# Nanobody Meets Acylphosphatase-2: A Walk Across the Interface

## The surface being covered

Picture a patch on a small enzyme: one helix showing a mix of greasy and charged side chains, the end of a second helix, a short loop rich in serine, and the start of a strand. The enzyme is human-type acylphosphatase-2, which hydrolyses acylphosphates, and the binder laid over the patch is a nanobody. The structures are modelled, and the binding outcomes are predictions scored from those models; nothing here is measured.

Target sequence: MSALTKASGALKSVDYEVFGRVQGVCFRMYTEEEARKLGVVGWVKNTRQGTVTGQVQGPEDKVNAMKSWLSKVGSPSSRIDRTNFSNEKEISKLDFSGFSTRY

Starting nanobody: QVQLQESGGGLVQAGGSLRLSCAASGSISRIYFMGWYRQAPGKEREFVATITDGGSTFYADSVKGRFTISRDNAKNTVYLQMNSLKPEDTAVYYCAVKALLPYDEDYAKNYWGQGTQVTVSS

Modelled complex:
Amino acid sequence: MSALTKASGALKSVDYEVFGRVQGVCFRMYTEEEARKLGVVGWVKNTRQGTVTGQVQGPEDKVNAMKSWLSKVGSPSSRIDRTNFSNEKEISKLDFSGFSTRY
Amino acid sequence: QVQLQESGGGLVQAGGSLRLSCAASGSISRIYFMGWYRQAPGKEREFVATITDGGSTFYADSVKGRFTISRDNAKNTVYLQMNSLKPEDTAVYYCAVKALLPYDEDYAKNYWGQGTQVTVSS
Repeated sequence: MSALTKASGALKSVDYEVFGRVQGVCFRMYTEEEARKLGVVGWVKNTRQGTVTGQVQGPEDKVNAMKSWLSKVGSPSSRIDRTNFSNEKEISKLDFSGFSTRY
Repeated sequence: QVQLQESGGGLVQAGGSLRLSCAASGSISRIYFMGWYRQAPGKEREFVATITDGGSTFYADSVKGRFTISRDNAKNTVYLQMNSLKPEDTAVYYCAVKALLPYDEDYAKNYWGQGTQVTVSS
């Protein structure tokens, strides 16, 4: 596999919202750690409605791995009831330099 | 199912050390987190430490610098080295894992040990 073939792979962007017992369980901290491990960028925050929301960008295979984590795993103490993904699209450039918690 | 075998609890004097172990067995696709929680008499269960499958560690503020979590992925075993123990550390310590099972891969689930008593005398 050439580096050009890998470099021409799609960059993807997706928004997410995680429902369940997902606040007060360090969800944002573990999201940052998983994002760092996978090499994806974006952000995560708590909402007033009791959910966790954000945006993930990166190579398609890494974004897909992050989506799996956000829908199946979460933080150690969390219980995920469901995760919605929206605005999934191919992008030409990353909009963020890292992955951060927003307040 | 997942079985968690805890060991290493007991009675120790203040300032002393203990090492807890917990081995996970059963049909398991992946263990994402292994960790320790504790519950003192009359209190709610509280977080102590976790370790990810990549080796990243997280600690409660009350134990930072005194406790060290580690894991052996080949043995599916998590350890908690507890140094400089204080009477406030007296509690039942619970091993927990968050794992995905081969025939139930929709969500990773928490599995808990039965707990091991740690008692720190003055």

Numbers simply count along each chain, not along an antibody scheme. On the target, the first helix offers Met29, Tyr30, Glu33, Glu34 and Lys37. The second ends near Lys72 and Val73, the loop runs from Gly74 to Ser78, and the strand brings Ile80 and Asp81.

On the nanobody, CDR1 sets Tyr32 against Val73 and Phe33 against Tyr30, Ser75 and Pro76. CDR2 puts Phe58 on Met29, Tyr30 and Glu33, while Asp53 forms a salt bridge with Lys37. In CDR3, Lys98 hydrogen-bonds around the serine loop, and Tyr107 reaches Ile80 and Asp81.

## CDR1 above the loop

The first mutant carries three changes: Y32F and F33H in CDR1, and D106S in CDR3. Predicted binding is stronger, so all three are carried forward. Phe32 stays on the target's Val73, now without a hydroxyl. His33 gives up Tyr30 and Ser75 but keeps Pro76, gains Val73 and hydrogen-bonds to the backbone of Gly74. Ser106 only grazes Ser71 and Lys72, as Asp106 did. The binder's Arg30 also no longer crowds the like-charged Lys37. The new polar contact at Gly74 may help, but the three changes can't be separated.

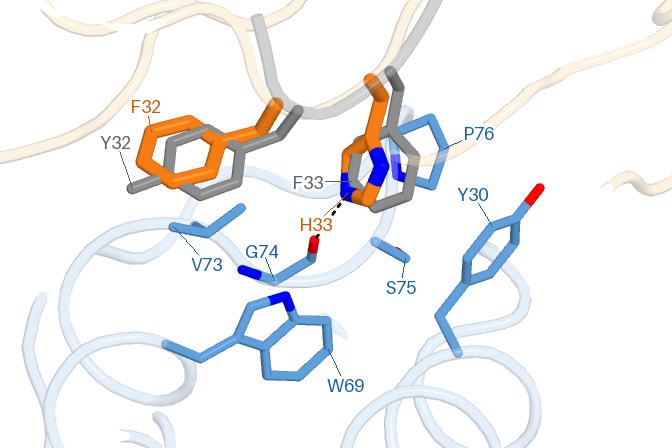
Close-up of F33H and Y32F with target residues Tyr30, Trp69, Val73, Gly74, Ser75 and Pro76; old side chains are gray, new ones orange, target residues blue. The close-ups each come from a single predicted structure, whose polar contacts are dashed; the text goes by what most predictions agree on, which may be fewer bonds.

## Position 58 and its neighbours

The next mutant makes one change in CDR2, F58I. By the score it is far inferior to the best design so far, which stays in place. Phe58 lies across Met29, Tyr30 and Glu33 of the target's helix; Ile58 still reaches the first two but loses Glu33. The binder's Thr52 also lets go of Tyr30, while Lys98 picks up Val73. Isoleucine is smaller and has no aromatic ring, so it probably covers this spot less well.

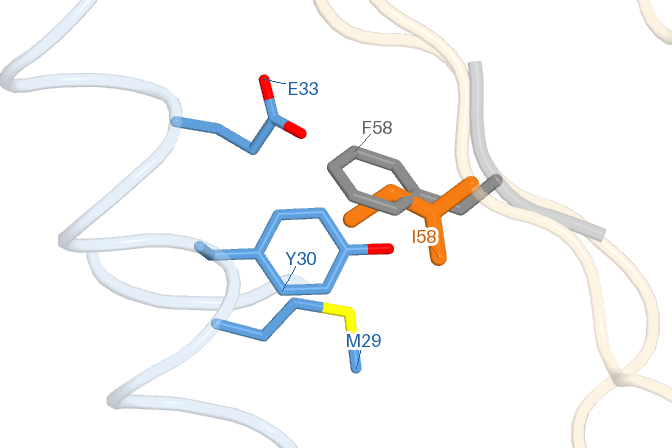
Close-up of F58I beside target residues Met29, Tyr30 and Glu33.

Now a mutant with four changes: F32D in CDR1, T50I in CDR2, and S106R and Y107D in CDR3. It is much less likely to bind, by the model, and is dropped. Before the changes, Phe32 sits on Val73, Thr50 hydrogen-bonds to Tyr30, and Tyr107 holds Ile80 and Asp81. Afterwards the modelled pose is too uncertain to read contacts from. One plausible cost is the charge that F32D places where a greasy ring met a greasy valine, though the four effects stay tangled.

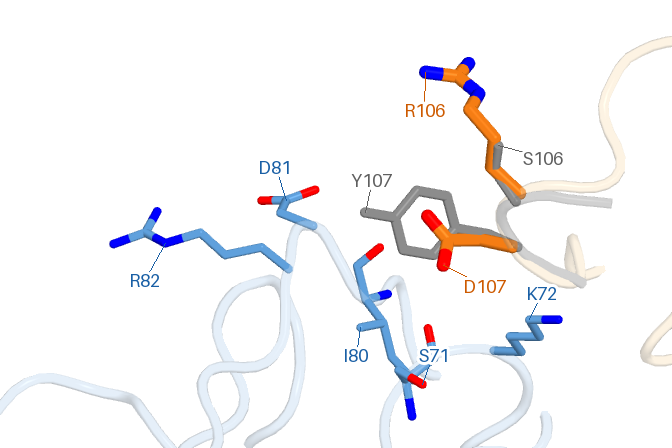
Close-up of Y107D and S106R near target residues Ser71, Lys72, Ile80, Asp81 and Arg82.

Back to position 58 alone, with F58Y. This change is predicted to be very harmful, and the best design so far is unchanged. Tyr58 keeps Met29 and Tyr30 but, like isoleucine, loses its contact with Glu33, even as His33 gains Ser75. The ring is still there, so aromaticity alone isn't enough; the added polar hydroxyl is probably unwelcome here.

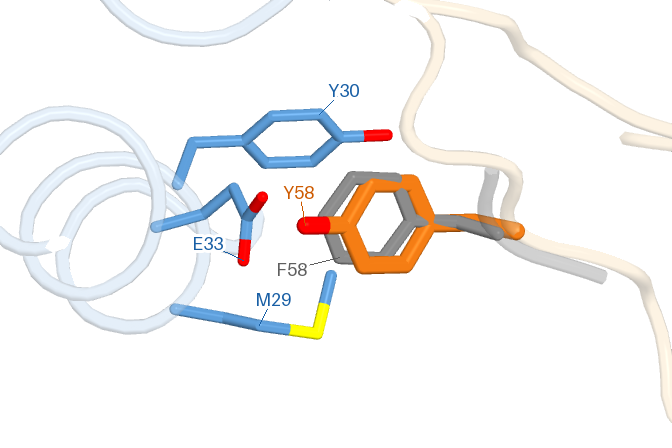
Close-up of F58Y beside target residues Met29, Tyr30 and Glu33.

## CDR3 along the strand

The following mutant tests Y107D by itself. Predicted binding is weaker, and the change isn't kept. Tyr107 rests against Ile80 and Asp81 and hydrogen-bonds to the backbone of Asp81. Asp107 leaves both and settles on Lys72 instead. His33 also loses Val73, and Arg30 again sits near like-charged Lys37. A small, charged side chain likely can't replace a large ring beside Ile80. This also suggests that Y107D contributed to the earlier four-change failure.

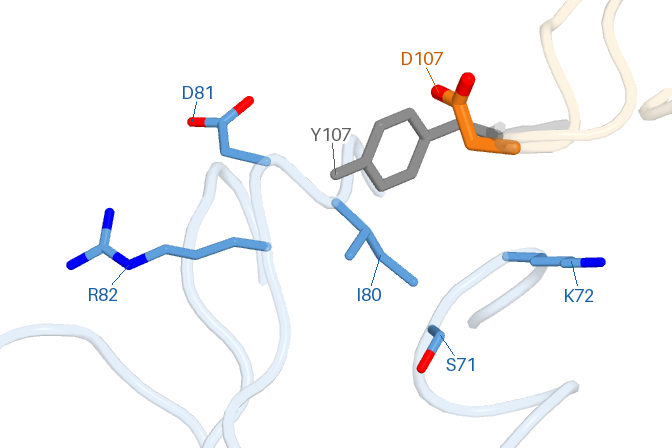
Close-up of Y107D near target residues Ser71, Lys72, Ile80, Asp81 and Arg82.

Next come F32S in CDR1, F58L in CDR2, and K98N and S106V in CDR3, all together. The set is expected to reduce affinity greatly, so the best design so far stands. Until now Lys98 has hydrogen-bonded to the backbone of Val73, Ser75 and Ser78 and to the side chain of Ser78, while lying along Pro76. No trustworthy pose shows what Asn98 does instead. Asparagine is shorter and uncharged, so it may not span that network, but the loss of two phenylalanines could matter as much.

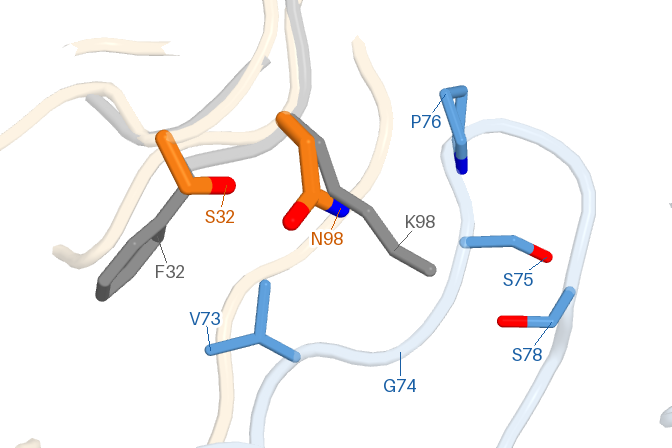
Close-up of K98N and F32S, with the mutant laid onto the earlier design's pose, near target residues Val73, Gly74, Ser75, Pro76 and Ser78.

Another four-change mutant has G54W in CDR2 with E105D, A108Q and N110I in CDR3. By the score it is far inferior, and nothing is carried forward. Trp54 actually gains contacts, hydrogen-bonding to Glu34 and lying on Glu34 and Leu38. Across CDR3 the picture changes: Asp105 has no lasting contact, and Gln108 swaps a backbone-to-backbone hydrogen bond with Lys72 for one from its side chain. Ile110 trades a hydrogen bond to the backbone of Pro76 for packing against Ser77, and Tyr107 loses Asp81. The bulky tryptophan may disturb the fit, but no single change can be blamed.

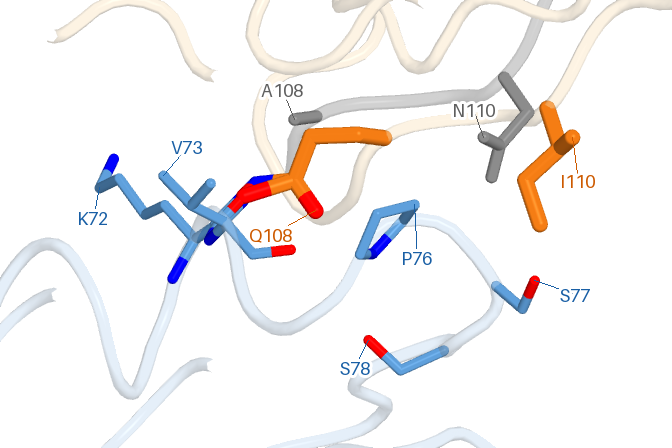
Close-up of A108Q and N110I near target residues Lys72, Val73, Pro76, Ser77 and Ser78.

## CDR2 facing the charged helix

This mutant combines F32Y in CDR1 with T52S, G54D and S56A in CDR2. It is much less likely to bind, by the model, and the best design so far holds. Ser56 hydrogen-bonds to Glu33, Thr52 touches Tyr30, and Gly54 grazes Lys37. The new pose is too unsure to say what replaces them. Alanine can't make the side-chain hydrogen bond that serine offers Glu33, which is one likely loss among four changes.

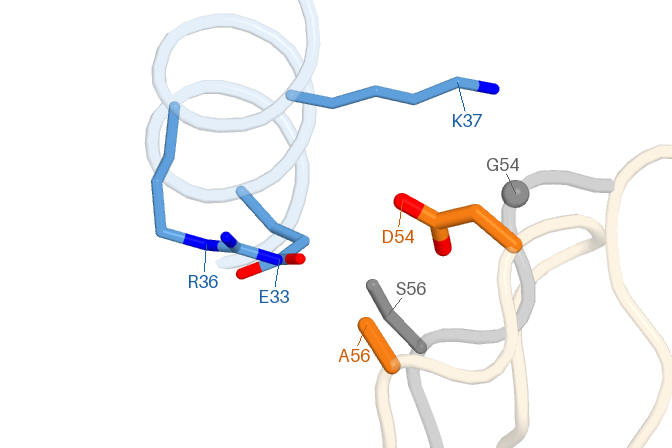
Close-up of S56A and G54D near target residues Glu33, Arg36 and Lys37.

The next one pairs D53G and F58H in CDR2 with Y107F and N110D in CDR3. Predicted binding is far weaker, and all four are set aside. Gly53 abandons the salt bridge with Lys37. His58 stays on Met29 and Tyr30 and gains hydrogen bonds to Tyr30 and Glu33, yet no longer packs against Glu33. Phe107 shifts from Ile80 and Asp81 to Lys72, and Asp110 merely skims Pro76 and Ser78. Lys98 also loses its hydrogen bonds to Val73, Ser75 and Ser78. With so much lost at once, the two new bonds at position 58 apparently can't compensate.

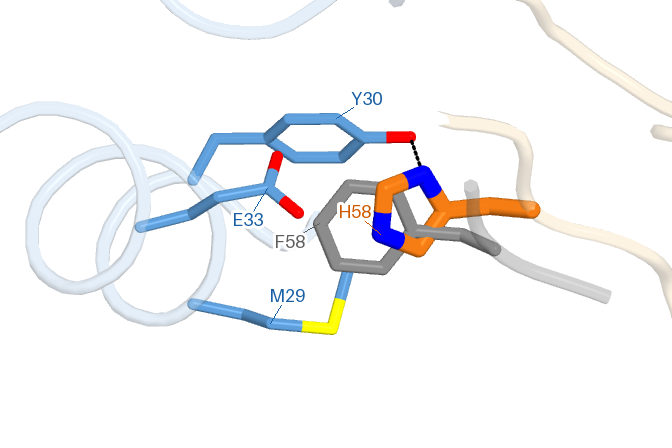
Close-up of F58H beside target residues Met29, Tyr30 and Glu33.

Here is a mutant with H33F in CDR1, F58I in CDR2, and E105F and Y107R in CDR3. The combination is predicted to be very harmful and goes no further. Phe33 returns to Tyr30, Ser75 and Pro76 but loses the hydrogen bond to Gly74. Arg107 hydrogen-bonds to the backbone of Ile80 and Asp81 without packing there, and Phe105 has little contact with Lys72. Since F58I is costly by itself in the predictions, it probably accounts for part of the drop; the other shares stay unknown.

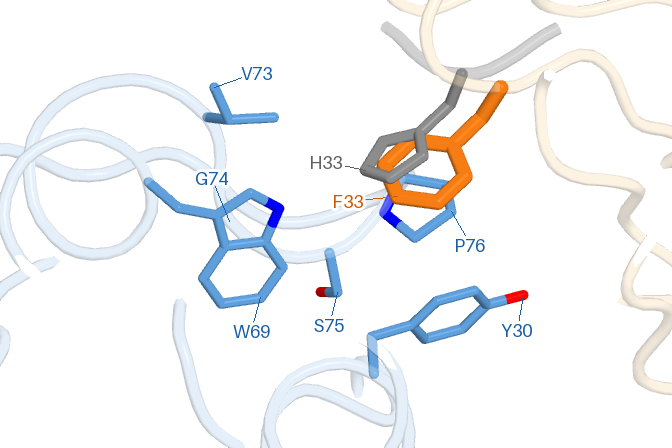
Close-up of H33F near target residues Tyr30, Trp69, Val73, Gly74, Ser75 and Pro76.

We stay with both loops for S56H in CDR2 and Y107N and N110G in CDR3. This trio is inferior by the score, and the best design so far remains. His56 keeps the hydrogen bond and packing at Glu33. Asn107 moves onto Lys72 and hydrogen-bonds to the backbone of Ile80, while Gly110, with no side chain, loses its bond to Pro76. The missing ring at position 107 is a reasonable suspect, though not an isolated one.

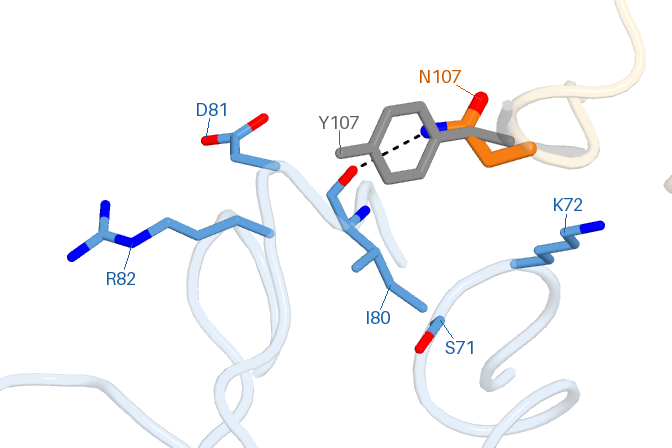
Close-up of Y107N near target residues Ser71, Lys72, Ile80, Asp81 and Arg82.

## The end of CDR3 by Pro76

One change now, N110Q, late in CDR3. It is expected to enhance affinity, and it joins the best design so far. The contacts don't explain why. Asn110 hydrogen-bonds to the backbone of Pro76, whereas Gln110 only brushes Pro76 and Ser77. Nearby, His33 moves from Val73 to Tyr30, and Thr50 no longer rests on Pro76. Glutamine is longer and just as polar, but that doesn't account for the gain.

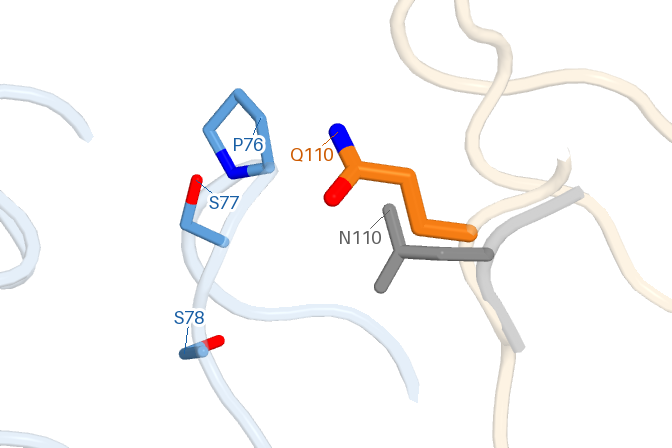
Close-up of N110Q near target residues Pro76, Ser77 and Ser78.

## CDR2 again, from Lys37 to Glu33

Position 53 gets a test of its own, D53N. The change is predicted to be harmless: it scores about the same, so the best design so far keeps its aspartate. Asp53 forms a salt bridge with Lys37 but also sits near like-charged Glu34. Asn53 makes no lasting contact, while the backbone of Gly54 gains a hydrogen bond to Lys37. Losing the attraction and the repulsion together may roughly cancel out.

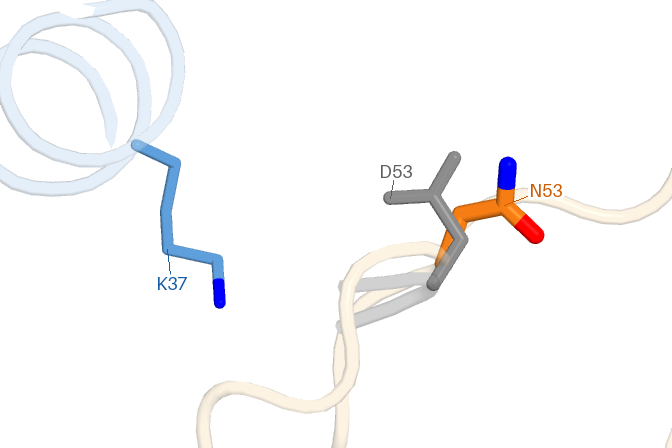
Close-up of D53N beside target residue Lys37.

The next mutant brings R30S in CDR1, S56R and F58W in CDR2, and K109T in CDR3. By the model it is more likely to bind, and all four are carried forward. Arg56 replaces a hydrogen bond to Glu33 with a salt bridge and still lies against it. Trp58 keeps all three of phenylalanine's partners: Met29, Tyr30 and Glu33. Positions 30 and 109 have no steady contact before or after. Opposite charge at Glu33 and a broad aromatic surface beside it are the likeliest helpers, though the group hasn't been split.

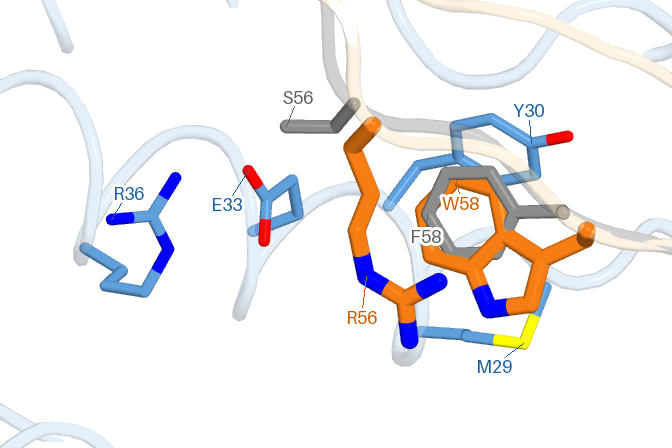
Close-up of F58W and S56R near target residues Met29, Tyr30, Glu33 and Arg36.

## The seam at Lys72

Now R56P in CDR2 meets E105R and A108H in CDR3. Predicted binding is much weaker, and the best design so far stays. Arg56 has its salt bridge with Glu33, and the backbones of Glu105 and Ala108 both hydrogen-bond to Lys72. The new pose is too uncertain to show what survives. Proline can't supply arginine's charge, and E105R brings a positive charge close to Lys72; either could hurt.

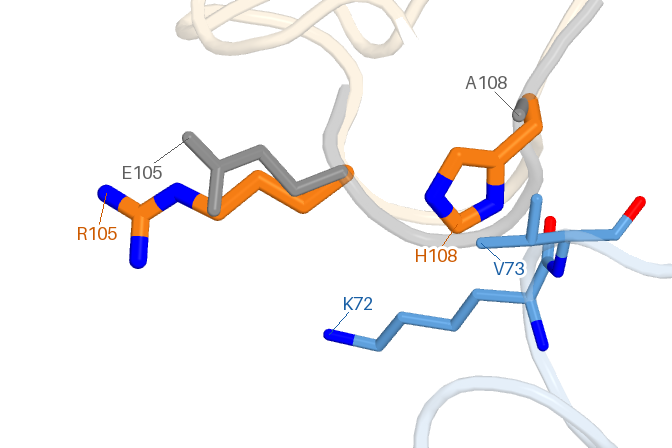
Close-up of A108H and E105R, with the mutant laid onto the earlier design's pose, near target residues Lys72 and Val73.

Another mutant takes F32L in CDR1, D53E in CDR2, and E105L and S106Y in CDR3. It is far inferior by the score, and none of the changes is adopted. Phe32 covers Val73, Asp53 pairs with Lys37, and Glu105 bonds to Lys72 through its backbone. D53E keeps the charge and F32L keeps the greasy character, so simple chemistry doesn't single out a culprit, and the pose is too unclear to help.

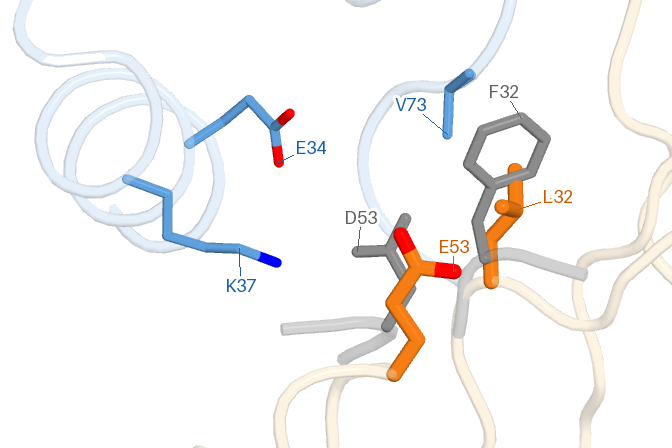
Close-up of D53E and F32L near target residues Glu34, Lys37 and Val73.

Then come G54D in CDR2 with E105W and Q110H in CDR3. Together they are expected to reduce affinity greatly, so the best design so far is untouched. Gly54 and Gln110 make only light contact beforehand, with Lys37 and with Pro76 and Ser77, while Glu105 holds Lys72 through its backbone. Bulky tryptophan may strain that close seam, but without a dependable pose this is only a guess.

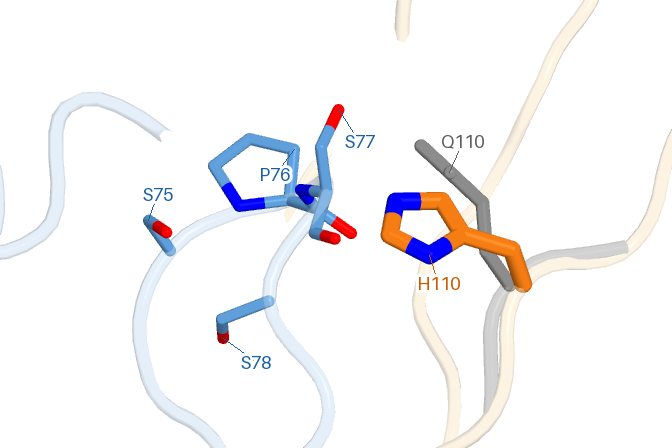
Close-up of Q110H, with the mutant laid onto the earlier design's pose, near target residues Ser75, Pro76, Ser77 and Ser78.

## What this surface wants

The best design overall carries Y32F, F33H, D106S, N110Q, R30S, S56R, F58W and K109T, and its predicted binding is far stronger than the starting nanobody's: QVQLQESGGGLVQAGGSLRLSCAASGSISSIFHMGWYRQAPGKEREFVATITDGGRTWYADSVKGRFTISRDNAKNTVYLQMNSLKPEDTAVYYCAVKALLPYDESYATQYWGQGTQVTVSS

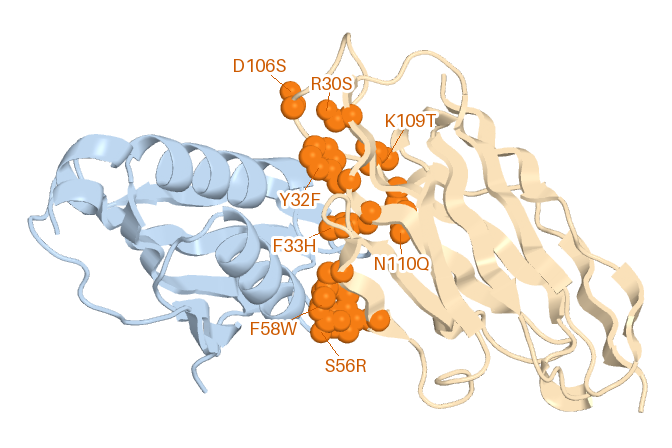
The whole complex, target in pale blue and binder in pale orange, with side chains that differ from the start shown as orange spheres.

The clearest lesson is at binder position 58. Against Met29, Tyr30 and Glu33, the predictions favor a broad aromatic side chain without tyrosine's hydroxyl. Phenylalanine works, and tryptophan arrives in a favorable group. Isoleucine and tyrosine each fail alone, while leucine and histidine appear only in failing groups.

At 107, keep tyrosine for Ile80 and Asp81. Aspartate is worse by itself, and phenylalanine, asparagine and arginine come only in weaker combinations.

Facing Glu33, position 56 seems to suit a positive charge, though arginine's benefit isn't isolated. Facing Lys37, position 53 accepts aspartate or asparagine equally well, so that salt bridge looks dispensable.

Around the loop, Lys98 is worth keeping for its many hydrogen bonds, and His33 and Phe32 belong to a favorable group, not to proven single gains. Glutamine at 110 is favored on its own, for reasons the contacts don't reveal.

Finally, be careful where the fit is close. Every group that altered Glu105 or Ala108, whose backbones bond to Lys72, is predicted to do far worse, as is every group that replaced Gly54. Other changes always came along, so treat these as cautions, not rules.